Q: The target is a nucleotidyltransferase domain-containing protein from Bacillota: MDILTVLNSKDIIVKKITHHIELFNTFKKVYLFGSIVSKKRNPNDVDLLLIYEEFSSELLKDLDMIRTVFNQLYGLSFDLNVLSEAEEKESNFLGRLNSNYLRIK

The starting binder is a nanobody, numbered sequentially along its chain: EVQLVESGGGLVQAGGSLRLSCAASGFTFSTLSFGWYRQAPGKQRVVVASILSKGSTYYSNSVKGRFTISRDNAKNTVYLQMNSLKPEDTAVYYCAKGHSDVRFVSDSLVDYWGQGTQVTVSS

Folding the sequences together gives this model.
């Protein structure tokens, strides 16, 4: 896998998410991880970790919009992983990724 | 008329196995995520495993390598295969349906709960 292919895939995804960052308003932190970050070519799905501070019904609306907008505009399929800040600390989710992630928000 | 009906619980000796089933009806099954949660006496209900519509899975550290979540979209059924059972696995196990197709830990993201099935593991 050449460096241009990795940069185009991962950088393109980050640019698309950043362009629609308002869809992530109910989430305090947004991370990209999984095969797209570990330099694999042509990942089937894009793994996102979405961390919220307080649950709300607006969060549920945001999840539906994120899935719909990115699929309709770009054909992207996200594996969405949703955790509160406390749940992420308890599970050590980020620690188990061994720095194989990118923070977008 | 949403229904989630768990079955397959019971009493088993340590080291044994059980297979839990969750039959779902009253909604479109194939597009949603599901999970198994458990609640031990005097403790909070916690996630055990979850599965996305496309089959991607998550396991809590306490069960990883011993439990397997799976789904059969043709039968509208979610399964939990529990191997190498320990006394600390003793709990009421609940099937959970999500509001959307996301991997969740918080029970705030659960749309509907089953009634639960008791699993008791004797030493």
């Amino acid at each position: 896998m050449d460096i241009l292919t990795v940069l185009n895939s991962k950088d393109i995804i980050v640019k698309k998410i950043t362009h629609h960052i308002e869809l992530f308003n109910t989430f305090k932190k947004v991370y990209l991880f999984g095969s797209i970050v570990s330099k694999k070519r042509n990942p089937n799905d894009v793994d996102l970790l979405l961390i919220y501070e307080e649950f709300s019904s607006e969060l549920l609306k945001d999840l539906d919009m994120i899935r719909t907008v990115f699929n309709q505009l770009y054909g992207l399929s996200f594996d969405l992983n949703v955790l509160s800040e406390a749940e992420e600390k308890e599970s050590n989710f980020l620690g188990r990724l061994n720095s194989n992630y990118l923070r977008i928000k | 008329e949403v229904q989630l009906v768990e079955s397959g619980g019971g009493l088993v000796q340590a080291g044994g196995s059980l297979r839990l089933s969750c039959a779902a009806s009253g909604f479109t099954f194939s597009t949603l995520s599901f999970g198994w949660y458990r609640q031990a006496p005097g403790k909070q209900r916690v996630v055990v495993a979850s599965i996305l519509s496309k089959g991607s899975t998550y396991y809590s550290n306490s069960v990883k390598g011993r439990f397997t979540i799976s789904r059969d979209n043709a039968k509208n059924t979610v399964y939990l295969q529990m191997n190498s059972l320990k006394p600390e696995d003793t709990a009421v196990y609940y099937c959970a349906k999500g509001h959307s197709d996301v991997r969740f830990v918080s029970d705030s993201l659960v749309d509907y709960w089953g009634q639960g099935t008791q699993v008791t593991v004797s030493s």

A: All structures and effects discussed here come from computation rather than experiment.

Q: The first step is K54R, in the binder's CDR2. The starting design has no reliable placement, so its contacts are unknown. Does this hurt or help binding?

A: Neither, by prediction, so the start remains the running best. R54 forms modelled salt bridges with target D45 and D79, without an overall gain.

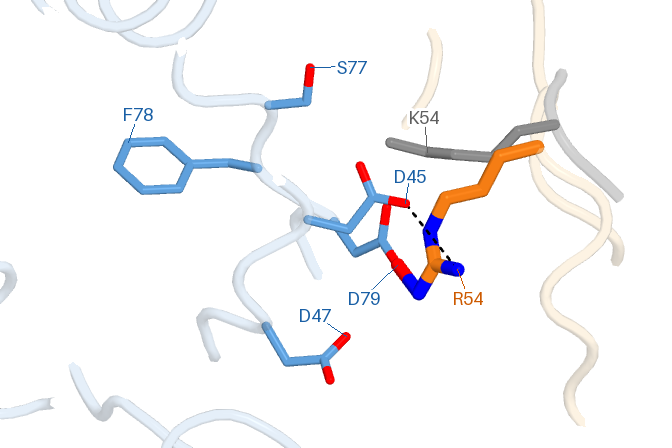
K54R near target D45 and D79, with the old side chain gray, the new one orange and target residues blue. Only one of the repeated predictions is pictured each time, with dashes for its possible hydrogen bonds; the description keeps to bonds found in a majority of the models.

Q: H99V changes a CDR3 residue whose contacts are also unknown. Does binding rise?

A: No, predicted binding falls. The binder still has no settled position, so contacts cannot explain why.

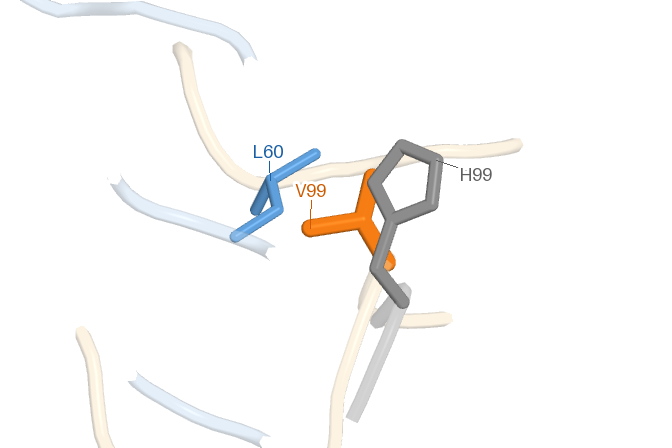
H99V beside target L60.

Q: Is R103H, at another CDR3 position without known contacts, harmful or helpful to the complex?

A: Helpful, the prediction says, and it joins the running best. H103 rests against target N81 and makes backbone-to-backbone hydrogen bonds with L80 and V82. The more compact histidine may let CDR3 line up along that target strand.

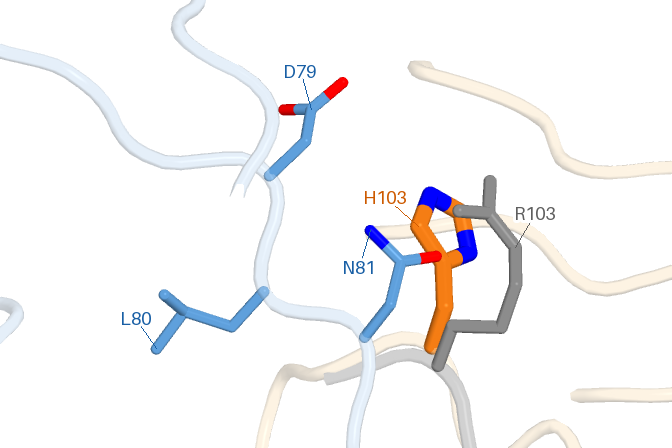
R103H beside target D79, L80 and N81.

Q: If the binder carried H103Y at that strand-pairing position, would binding get stronger?

A: No, it is predicted to weaken sharply. The binder no longer docks convincingly, perhaps because the larger ring disturbs the backbone pairing.

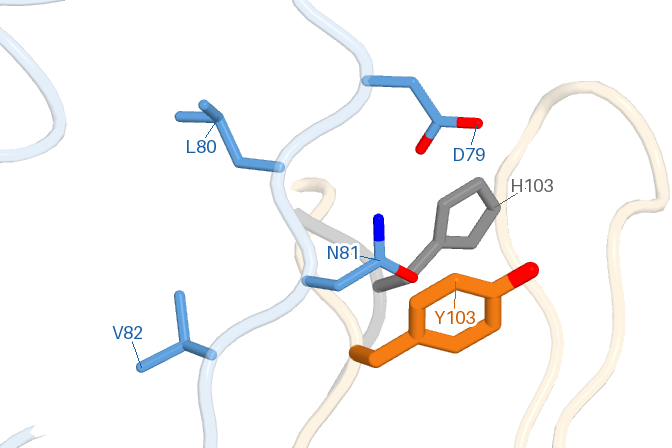
H103Y along target D79 through V82.

Q: In the running best, K54 forms salt bridges with target D45 and D79, and hydrogen bonds with S77 and the F78 backbone. Tell me if K54R compromises binding here.

A: No, predicted binding is intact but no better, so lysine stays. R54 gives up those bonds and leans on target S77. New hydrogen bonds may compensate, from binder N61 to target R96 and from the binder's S106 backbone to target E87.

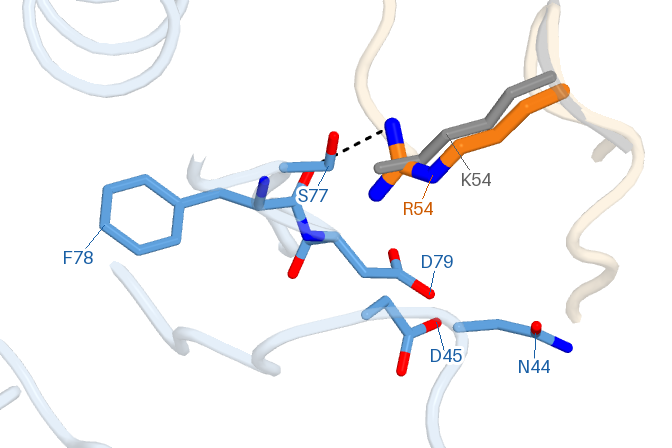
K54R near target D45, S77 and D79.

Q: Binder L52 lies against target D79, while binder S108 grazes target Y52 and F55. Does binding get worse or better with L52Y plus S108E?

A: Worse, the model suggests. It yields no dependable arrangement, and the two mutations' effects cannot be separated.

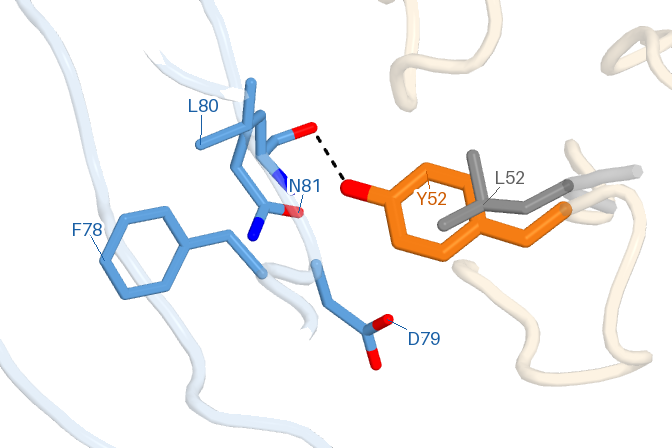
L52Y near target F78 through N81.

Q: Binder S56 and S106 hydrogen-bond to target D79 and E87, respectively. Say whether S56E with S106T hurts or helps.

A: The pair hurts predicted binding badly, leaving the docking uncertain. A glutamate beside target D79 could be repelled, though threonine may contribute too.

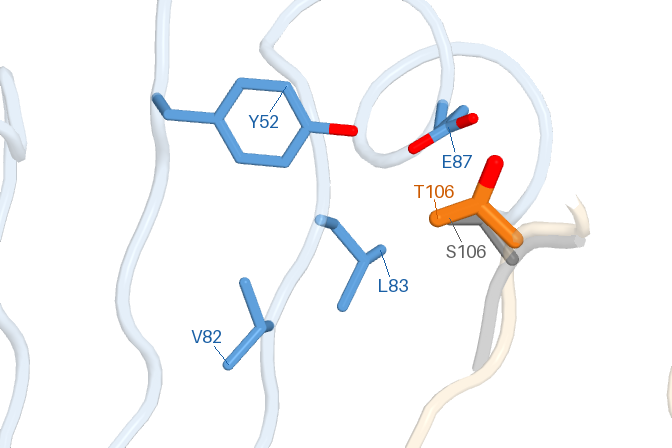
S106T overlaid on the earlier design's pose, near target Y52 and E87.

Q: L52I and S106F also alter residues touching target D79 and E87. Determine whether binding rises.

A: No, computed binding falls, and no clear binding mode emerges. Either branching at binder position 52 or bulk at 106 might fit poorly.

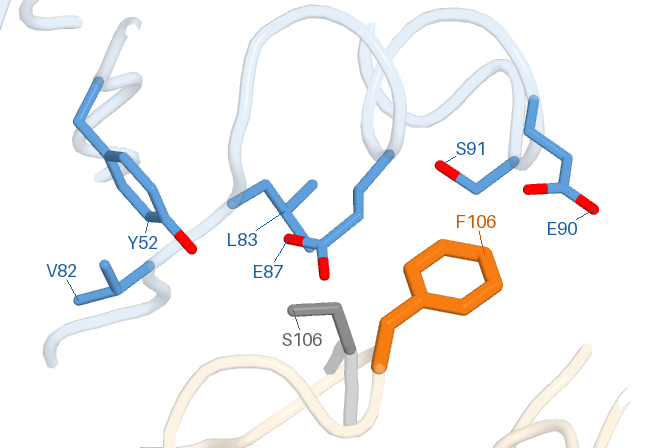
S106F near target Y52, E87 and E90.

Q: Binder S56 bonds to target D79, and binder V105 sits against target L83. Is S56K with V105A harmful or helpful?

A: Roughly neutral in the model, and neither is kept. K56 forms a salt bridge with target D47, while A105 only brushes V82, L83 and E87. Binder K54, Y58 and N61 lose contacts with target F78, F93 and R96, respectively, possibly cancelling the gain.

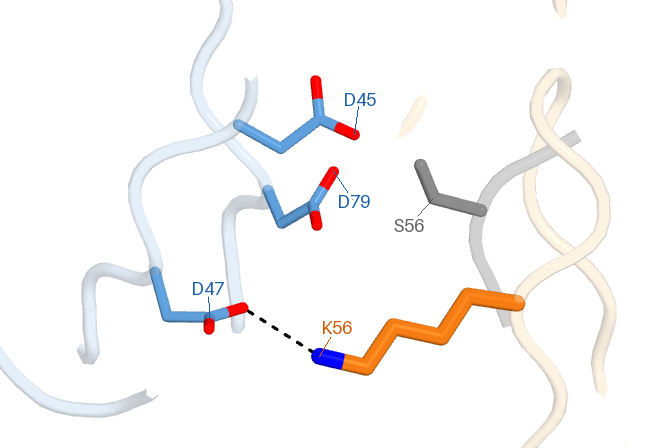
S56K among target D45, D47 and D79.

Q: If S106R alone replaced the serine bonded to target E87, would binding get stronger?

A: No, it is expected to weaken instead, with the binder's placement unresolved. Arginine's charge complements glutamate, but it may be too large here.

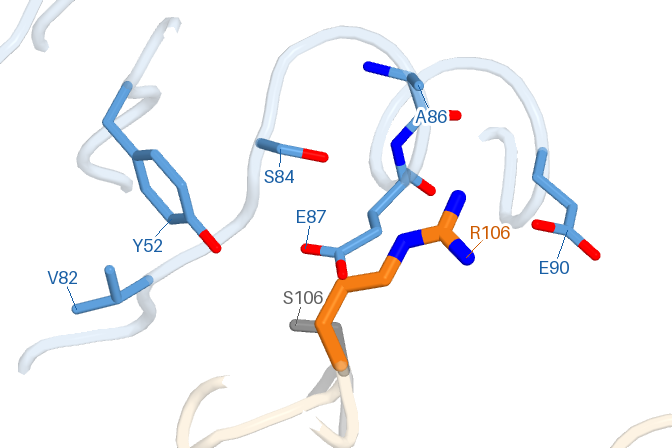
S106R overlaid on the earlier design's pose, near target E87 and E90.

Q: Tell me if V105F, replacing the valine against target L83, compromises binding.

A: It doesn't; it greatly strengthens predicted binding and joins R103H in the running best. F105 touches both L83 and F93 of the target, so the ring probably covers hydrophobic surface beyond valine's reach.

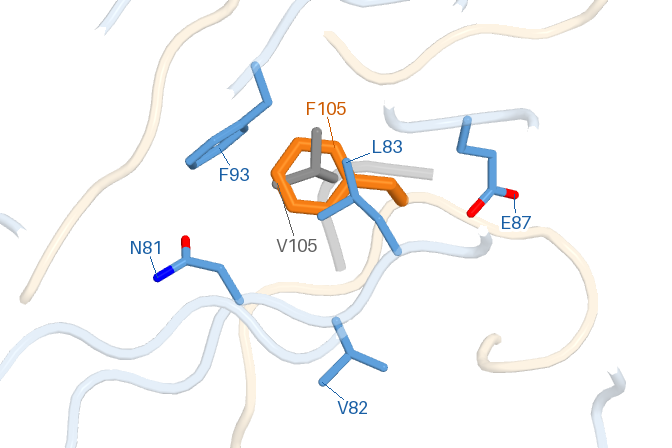
V105F near target L83, E87 and F93.

Q: Binder F104 skims target V82, and binder S108 now rests on target F55. Is binding worse or better with F104G plus S108E?

A: Much better, by prediction, and both are carried forward. Their own contacts change little, but binder F105 gains a backbone-to-backbone hydrogen bond with target V82 and trades contact with F93 for E87. Binder S106 loses a hydrogen bond to target Y52. Glycine's flexibility may extend the strand pairing, although neither mutation is tested alone.

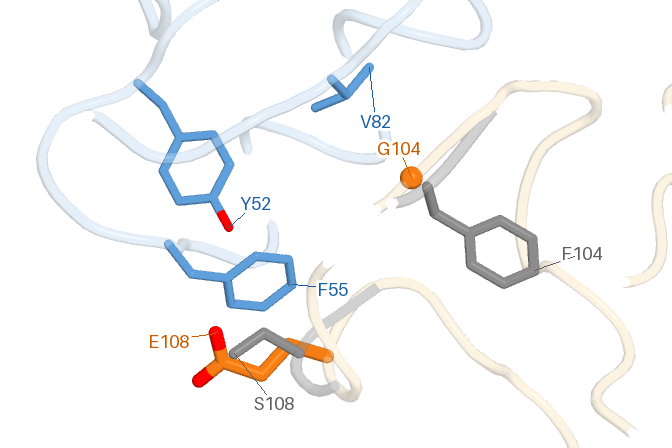
S108E and F104G near target Y52, F55 and V82.

Q: Binder K54 still engages target D45, D79, S77 and F78. Does K54R hurt or help this running best?

A: Neither, as modelled, so lysine stays. R54 keeps both salt bridges and the bond to the target's F78 backbone, while touching S77 without a hydrogen bond. Either positive side chain seems to suit this acidic patch.

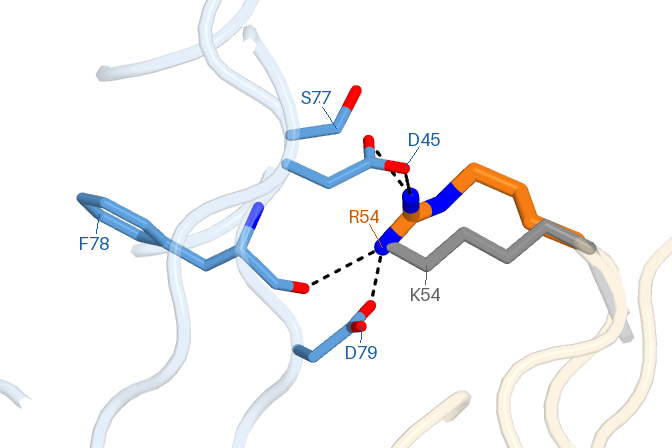
K54R near target D45, S77, F78 and D79.

Q: Binder H103 pairs with target L80 and V82 and touches N81; binder L109 contacts target F55 and V82. Does binding rise after H103F with L109I?

A: No, predicted binding falls steeply. F103 keeps histidine's contacts and adds target D79, but I109 loses target V82, and binder F105 loses its backbone bond to that residue. Either mutation could be nudging CDR3 out of alignment.

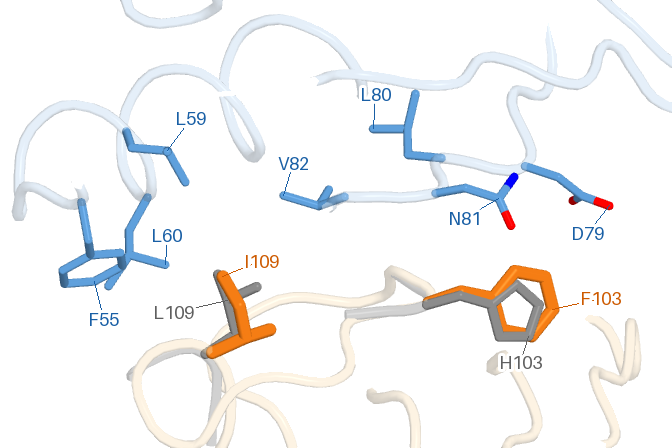
H103F and L109I near target F55, N81 and V82.

Q: Binder S106 now bonds through its backbone to target E87. Is S106T alone harmful or helpful?

A: Harmful, according to the prediction. T106 hydrogen-bonds to target Y52 and touches E87, but the backbone bond is gone. Binder F105 shifts from target E87 to N81 and F93. As with the other replacements for this serine, extra bulk may unsettle the loop.

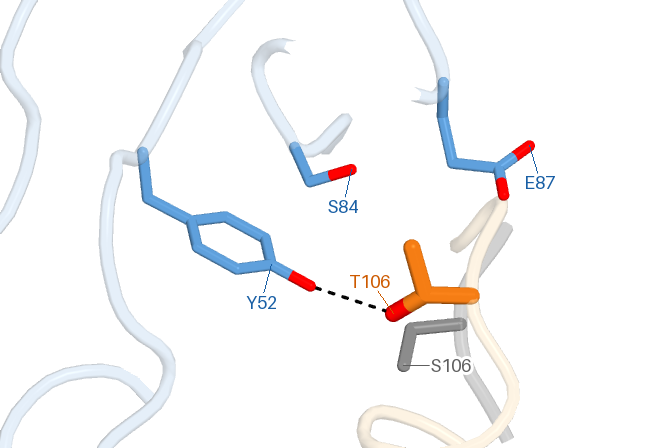
S106T near target Y52, S84 and E87.

Q: Binder S100 touches target L63 and hydrogen-bonds to D64, while binder F105 engages target V82, L83 and E87. Would S100L with F105S strengthen binding?

A: No, modelled binding would weaken severely, with no trustworthy complex remaining. Leucine cannot make serine's side-chain hydrogen bond, and F105S removes a useful ring; either could matter.

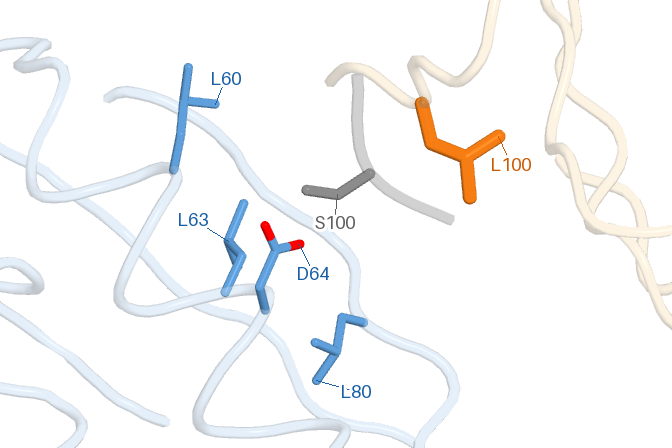
S100L overlaid on the earlier design's pose, near target L63 and D64.

Q: Binder K54 bridges target D45 and D79, and binder Y58 lies against target F93. Tell me if K54T with Y58H compromises binding.

A: Yes, predicted binding is heavily compromised. T54 only grazes target D45, while H58 still meets F93. Binder D101 gains a backbone hydrogen bond to target R67, and binder F105 moves from target E87 to F93. The lost salt bridges are a plausible cause, though Y58H may share responsibility.

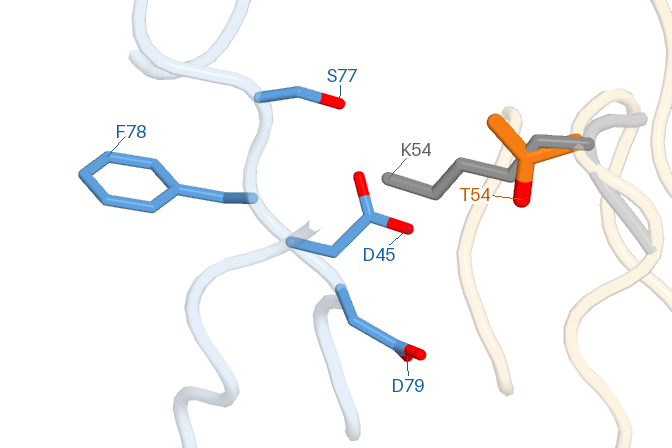
K54T near target D45, S77 and D79.

Q: Can you tell me whether binding gets worse or better with S100W alone, replacing the serine beside target L63 and D64?

A: Far worse, by prediction, and the binder finds no definite seat. Tryptophan probably crowds the target helix while sacrificing the hydrogen bond to D64.

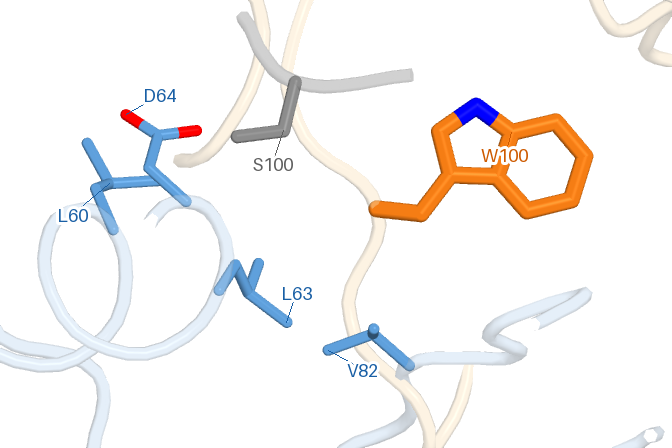
S100W overlaid on the earlier design's pose, near target L60, L63 and D64.

Q: Which design ranks best overall?

A: The one carrying R103H, F104G, V105F and S108E, with a confidently modelled interface and far better predicted binding than the start: EVQLVESGGGLVQAGGSLRLSCAASGFTFSTLSFGWYRQAPGKQRVVVASILSKGSTYYSNSVKGRFTISRDNAKNTVYLQMNSLKPEDTAVYYCAKGHSDVHGFSDELVDYWGQGTQVTVSS

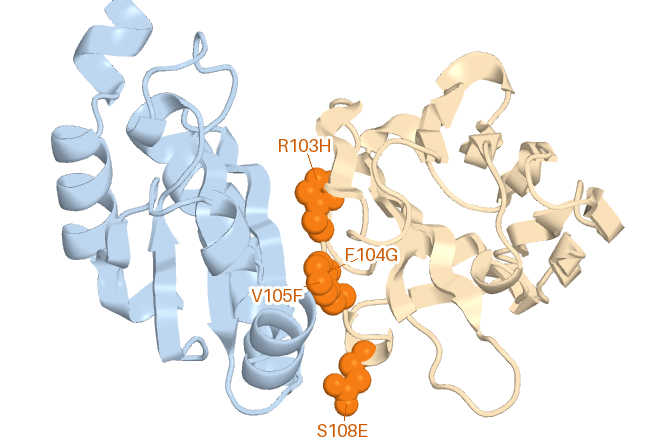
The final complex, with the target pale blue, the binder pale orange and side chains differing from the start as orange spheres.

Q: What does this target want from a binder?

A: The predictions favor a CDR3 whose backbone pairs with target L80 and V82, with histidine at binder position 103 and phenylalanine at 105 covering target L83. Binder G104 and E108 are favored as a pair. Binder V102 and L109 add hydrophobic contacts around target V82, while small serines at 100 and 106 sit beside target D64 and E87.

In CDR2, they favor lysine or arginine at 54, facing target D45 and D79. Binder L52 and S56 also meet that D79, and binder Y58 meets target F93.

They disfavor larger residues at binder positions 100 and 106, tyrosine or arginine at 103, and valine at 99. Losing the positive charge at 54 or adding an acid at 56 also looks unfavorable, though that evidence comes only from paired mutations.